How do you cover a greasy patch of protein without paying too much for the polar groups you bury along with it? That was the problem posed by this site on a peptidyl-prolyl cis-trans isomerase from Alistipes, where aromatic and aliphatic side chains lay among charged residues and exposed backbone.

Here was the target: MAGSLALACAKEDDAVTSQRSAIESFLDSRGWEYAEASGVYRYTINADRPEYESEPQIAYGDSVVFDFAAYLFSGSVSATEVPYYTNIRSLVEGDTVLNTEYWSFEPQRVVLGATPMIRGLTYGLQGARESDSLQLFVTSDLAYGSGNTGVVDGDQATRWFVYIEKVIKNE

And here was the starting binder, an 82-residue miniprotein and our initial working design: MARENKLISEEEAKEVIEELKKEGEKLSRKSLLKRMKGYNVLIKFLEDEDDPDSKYLSVFNPYGEGEDNYFFKIEKEDIEED

Modelled complex:
Amino acid sequence: MAGSLALACAKEDDAVTSQRSAIESFLDSRGWEYAEASGVYRYTINADRPEYESEPQIAYGDSVVFDFAAYLFSGSVSATEVPYYTNIRSLVEGDTVLNTEYWSFEPQRVVLGATPMIRGLTYGLQGARESDSLQLFVTSDLAYGSGNTGVVDGDQATRWFVYIEKVIKNE
Amino acid sequence: MARENKLISEEEAKEVIEELKKEGEKLSRKSLLKRMKGYNVLIKFLEDEDDPDSKYLSVFNPYGEGEDNYFFKIEKEDIEED
């Protein structure tokens, strides 16, 4: 009985385990000091800034205004890669493949824990601070899962750049 | 000015598709996205290997998890390339 259940769990974990291994190898190769937030790998690019400790910290129920760029991740990062979704216009200006004519390039706003979104973003934002520049590495189980969406393949990790413009504390 | 994240539902996507068909308008990424303004959504047409007369229309919510992404089988005669 235990062997059968363990085998089923191991089968589903293989893709996520491979994604985690690739993420960890990448982060280790960069020497980045990262945190793991509920299974999301978070690197805070500008954690050394003088105001860091005084910035508001995101908690569930807070409103968060942010900029983002979402990329497929397979173990490396290219300077020329194009995000599959972003609200940062300069990253997709002139790109005809994505056909961004009807995209919004306004900052995004969520109420953390209430506004629907992938768990990888929800978990990755919790505990971050206003003005943080983040790299979030999200395994497929915390995003689109094993099914192909037509834009992101099944069992595909993603990498999210996030800049936190504003934290509005829930009081 | 910030915008809210807004997922399109399967029912809402079906309604847009049906509305365009009733109006006699071909389905395209442009026509669908125009009708879906205000949603955080991407549109892609995919080949159906098993049916050369149809494509799959993917309605992808990039903030939504896998169950919030929808596919509709559309006859090629109803599709217009952008």

Every structure and every effect on binding you will hear about was computed, and none was measured.

The first design, F60Y/Y63K, was predicted to engage the target far less strongly than the working design. The binder's F60 had rested against the target's Y84, Y144, T149, V151 and V152, while its Y63 had reached in among F68, M117, L121 and W160. The variant could not be placed reliably. Burying a charge or an extra hydroxyl could have been costly, but either mutation might have been responsible.

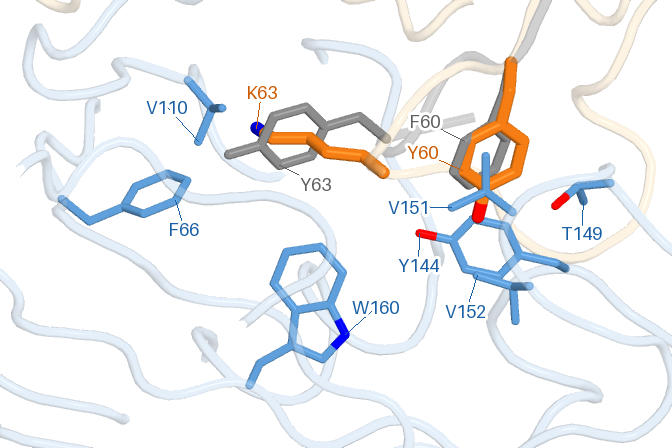
F60Y/Y63K laid onto the earlier pose near target Y144, V151 and W160, with old side chains gray, new ones orange and target residues blue. Dashes in these pictures mark polar contacts in a single prediction; the text goes by what most predictions agree on, which may be fewer bonds.

For P62G/E65D, the computed effect on binding was strongly unfavorable. The binder's P62 had touched target Y85 and hydrogen-bonded through its backbone to Y144. Its E65 had formed a salt bridge with target R119 and a hydrogen bond to that residue's backbone. No dependable arrangement emerged, perhaps because glycine loosened the loop or aspartate fell short.

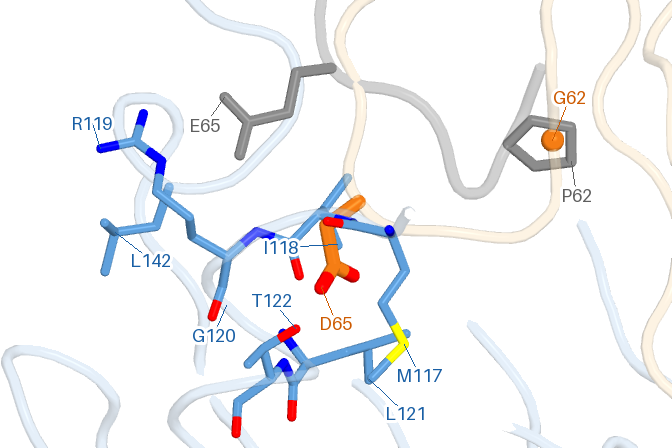
P62G/E65D laid onto the earlier pose near target M117, I118 and R119.

Under N40S/F60L, predicted binding was much worse. The binder's N40 had hydrogen-bonded to target Y85, and serine offered less reach, while leucine offered less surface than the ring at 60. With the placement uncertain, the two costs could not be separated.

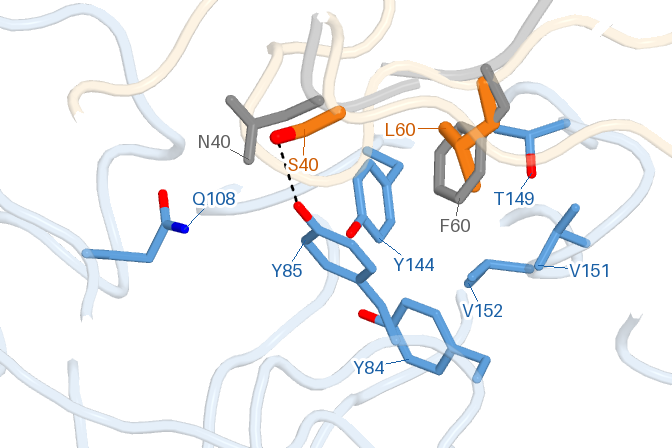
N40S/F60L with target Y84, Y85, Y144 and V151.

When R3L/L42G was assessed, it was expected to bind far more weakly than the working design. The binder's R3 had paired its backbone with target P107 and R109, and L42 had lain against Y85 and W103. Leucine could in principle keep those backbone bonds, so I would suspect the side chain removed at 42, though there was no trustworthy structure to check.

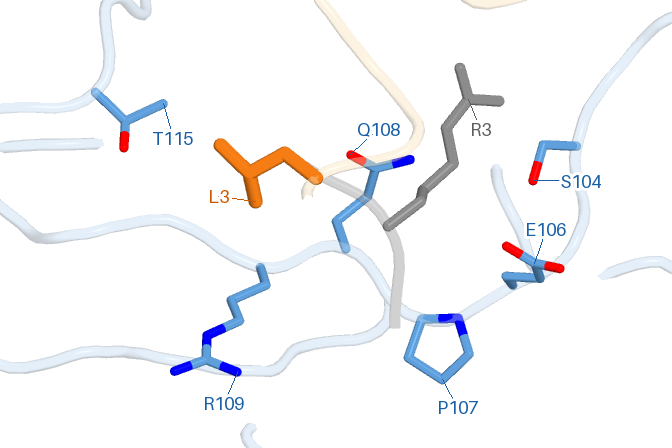
R3L laid onto the earlier pose beside target S104, P107 and R109.

Carrying E65S alone, the modelled complex appeared far less stable. Serine only grazed the target's I118 and A143, and both the salt bridge and the hydrogen bond to R119 were gone. The binder's L42 picked up target V151, to little avail. Serine was apparently too short for this spot.

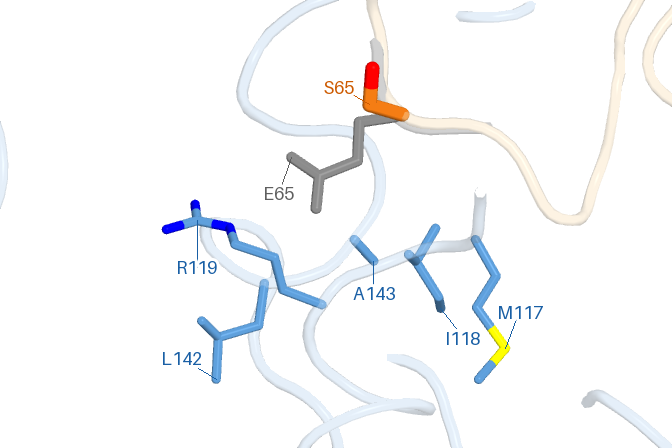
E65S with target I118, R119 and A143.

With L33F/F60Y in place, the binder was predicted to underperform the working design badly, and it found no convincing position. Its L33 had leaned on target Y102, where a ring might have been too bulky. Tyrosine at 60 had now appeared twice in poor designs, which was suggestive, but it never came alone.

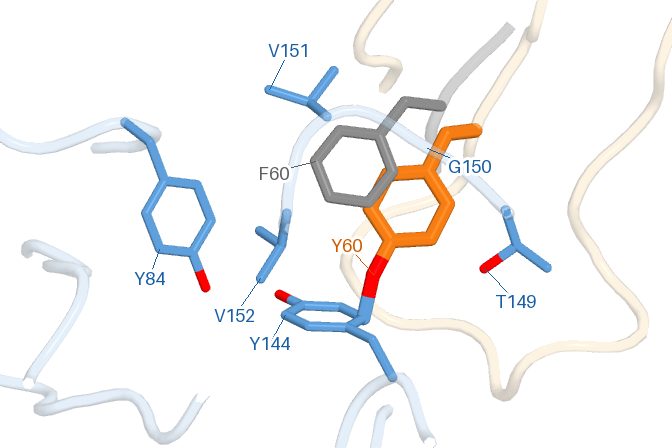
F60Y among target Y84, Y144, T149 and V151.

The L42K/G64D variant engaged the target far less strongly in the prediction, which left its position unresolved. Lysine put a charge where leucine had met the target's Y85 and W103. Aspartate added another where the binder's G64 had skimmed I118 and Y144, and it may also have strained the loop.

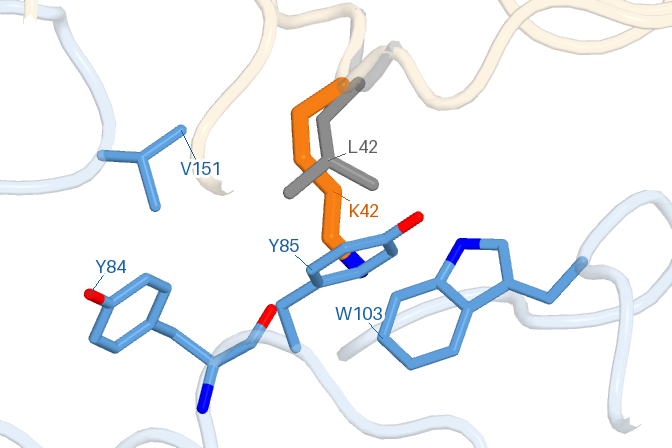
L42K laid onto the earlier pose near target Y85, W103 and V151.

For E10K/P62V, the predicted effect on binding was favorable, and this became the working design. Position 10, in the binder's first helix, made no lasting contact before or after. Valine kept proline's contact with target Y85 and the backbone hydrogen bond to Y144. Nearby, the binder's N40 settled against Y85 and L42 reached V151, while Y63 left Y85. A subtle repacking around valine was plausible, but the gain belonged to the pair.

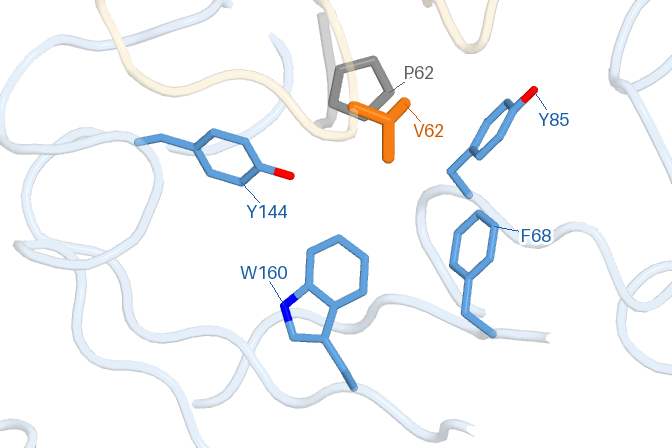
P62V with target F68, Y85, Y144 and W160.

Under Y63F, computed binding was better, so this mutation too was carried forward. Phenylalanine stayed among the target's F66, F68, M117, L121 and W160 and kept the backbone hydrogen bond with I118, giving up the contact with Q108. Elsewhere, the binder's N5 gained a hydrogen bond to Q108, and K30 gained a salt bridge with E101. My inference is that this hydrophobic pocket preferred a ring with no hydroxyl to strip of water.

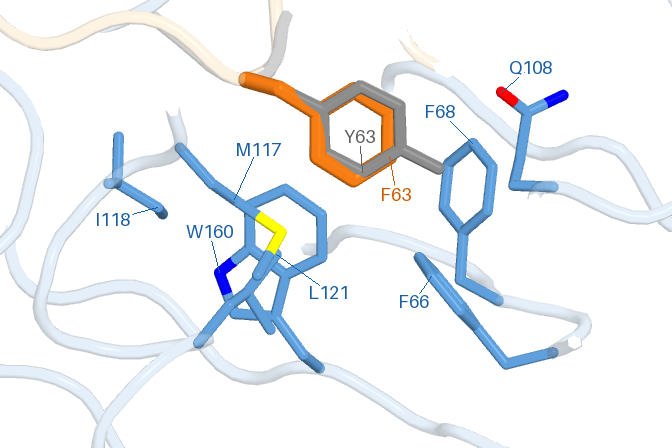
Y63F among target F66, F68, M117, L121 and W160.

Assessed against that new working design, E4D/E65M was predicted to bind about as strongly and was not adopted. The binder's D4 made a salt bridge with target R109, which glutamate had only brushed. Methionine lost the polar bonds to R119 but lay along I118, R119, L142 and A143, and the binder's G66 gained a backbone hydrogen bond with A143. These gains may have offset the loss.

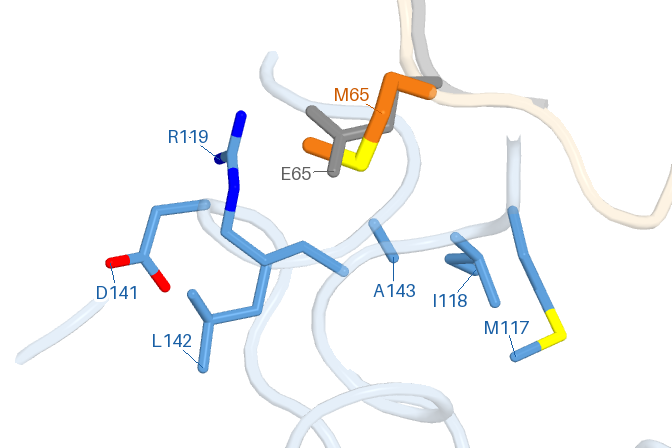
E65M with target I118, R119, L142 and A143.

Carrying R3K, the computed complex appeared about as stable as the working design, which stayed as it was. The side chain moved from the target's E106 to S104, while the backbone bonds with P107 and R109 survived. That suggested the main chain mattered more here than the choice of basic residue.

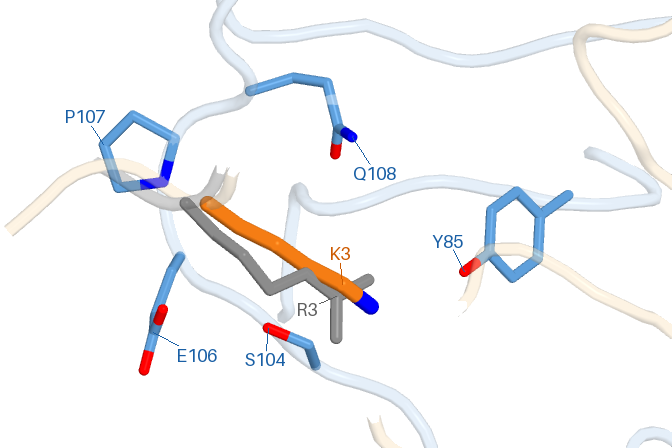
R3K beside target S104, E106 and P107.

With L46R/F71D in place, the binder fell far below the working design in the prediction. These strand positions had touched the target's G150 and T149, respectively. Afterwards, arginine merely grazed Y163 and aspartate had no consistent partner. The binder's S58 also lost its hydrogen bond to the T149 backbone, K44 lost V151, and F63 lost F66. The new charges seemed to have unsettled the sheet against this target loop.

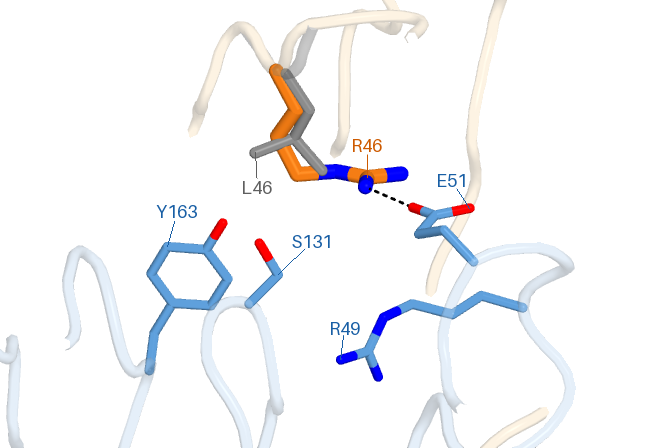
L46R near target R49, E51 and Y163, with the old binder laid onto the new pose.

The F63Q variant was expected to engage the target far less strongly, and no credible complex was obtained. This single mutation put a polar amide where a ring had filled the pocket lined by the target's F66, F68 and W160. Glutamine presumably filled it poorly and found few hydrogen-bonding partners there.

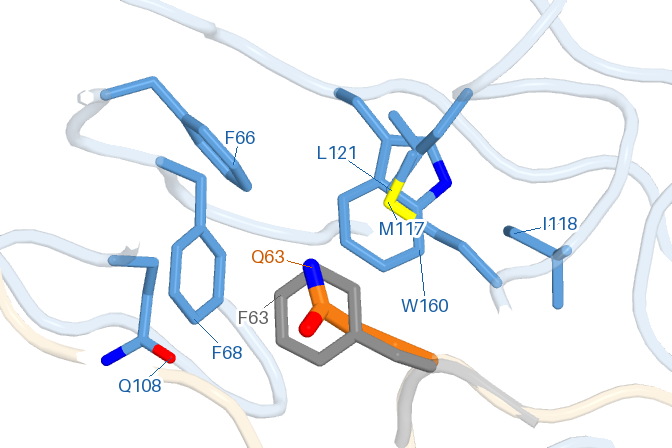
F63Q laid onto the earlier pose among target F66, F68, L121 and W160.

For K34S/K44A, the computed effect on binding was roughly neutral, and the working design stood. Serine still touched target Y102, and alanine met G150 where lysine had met V151. The binder's R29 let go of N99. Neither long lysine seemed essential.

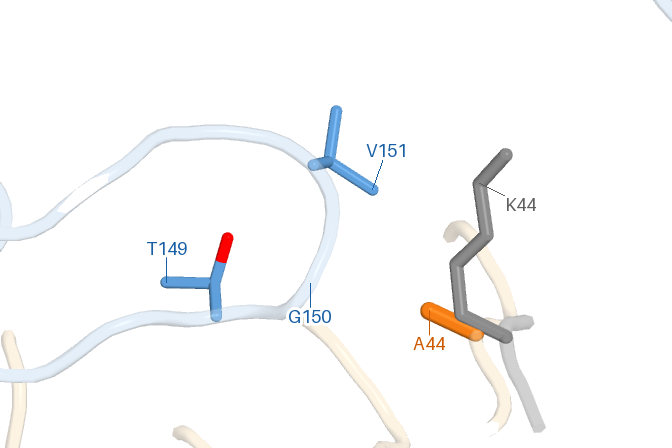
K44A beside target T149, G150 and V151.

Under F71L, predicted binding was essentially unaffected, and phenylalanine stayed. Leucine did not hold the contact with target T149. The binder's V62 gained W160, while K30 lost its salt bridge with E101 and F60 lost V152. The ring at 71 apparently contributed little.

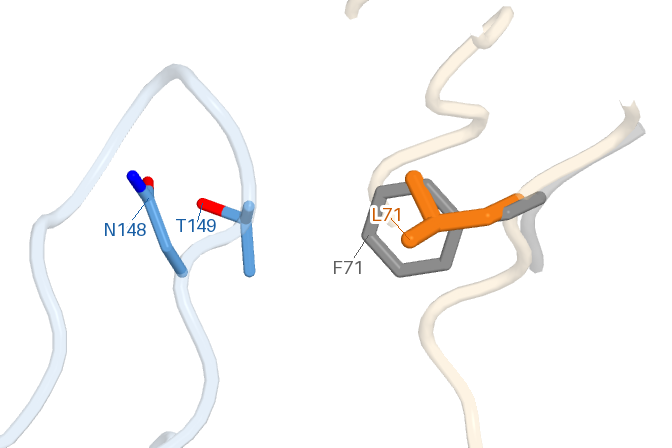
F71L near target N148 and T149.

When F71Y was assessed, it was modelled to bind about as strongly as the working design, which was retained. Tyrosine traded the T149 contact for a hydrogen bond to the target's N148 backbone, while the binder's L46 left G150 and R29 lost its hydrogen bond to N99. A bond at the edge of an interface competes with water, which may explain why it bought nothing.

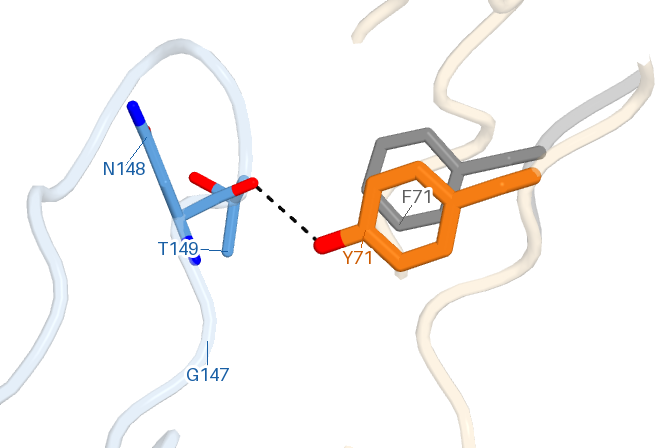
F71Y with target G147, N148 and T149.

Carrying K30M/E65F, the predicted complex appeared less stable. Methionine still touched the target's E101 and Y102, but without a salt bridge. Phenylalanine lay against M117, I118 and R119, without glutamate's polar bonds, and the binder's N5 lost its hydrogen bond to Q108. Unlike methionine at 65, the ring did not reach L142 or A143, so perhaps less was recovered, though the mutation at 30 could equally have mattered.

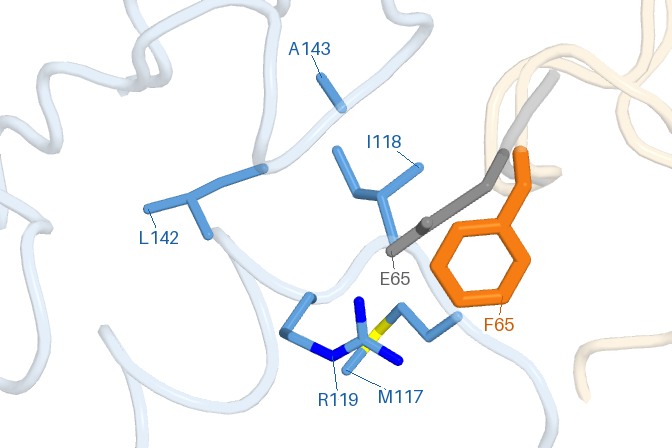
E65F with target M117, I118, R119 and A143.

With V62K in place, the binder was predicted to underperform the working design by a wide margin, and its placement became unreliable. Valine had sat against target Y85, with its backbone bonded to Y144. A long, charged side chain was probably hard to accommodate among those rings.

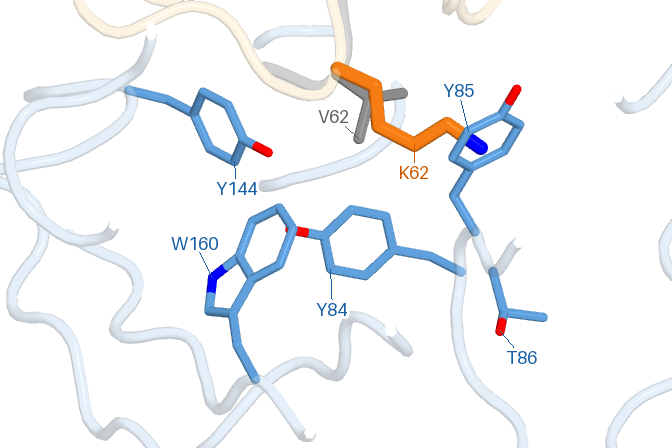
V62K laid onto the earlier pose near target Y85, Y144 and W160.

So the best design was E10K/P62V/Y63F, which had a confidently modelled interface and was predicted to bind far better than the start.

Its sequence was: MARENKLISKEEAKEVIEELKKEGEKLSRKSLLKRMKGYNVLIKFLEDEDDPDSKYLSVFNVFGEGEDNYFFKIEKEDIEED

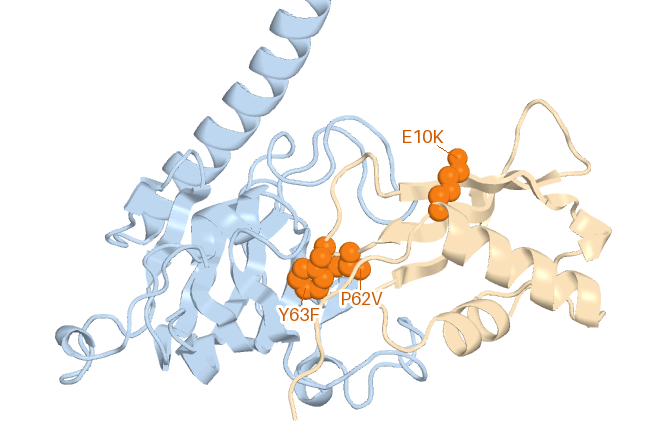
The whole final complex, with the target pale blue, the binder pale orange and the side chains that differ from the start as orange spheres.

What, then, did this target want? Above all, the predictions favored a hydrophobic ring at binder position 63, with phenylalanine ahead of tyrosine in the pocket around the target's F66, F68 and W160. They favored a compact, nonpolar residue at 62 against Y85. At 65 they favored a long, flexible side chain, either glutamate bonding to R119 or, at least alongside E4D, methionine lying beside it. They were also consistent with keeping the binder's F60, L42 and L46, although those were only ever changed in pairs.

There was more latitude at binder positions 3, 34, 44 and 71, with the backbone bonds to the target's P107 and R109 worth preserving. What the predictions warned against most clearly was a polar side chain in place of the ring at 63, a charge at 62, or a short side chain at 65.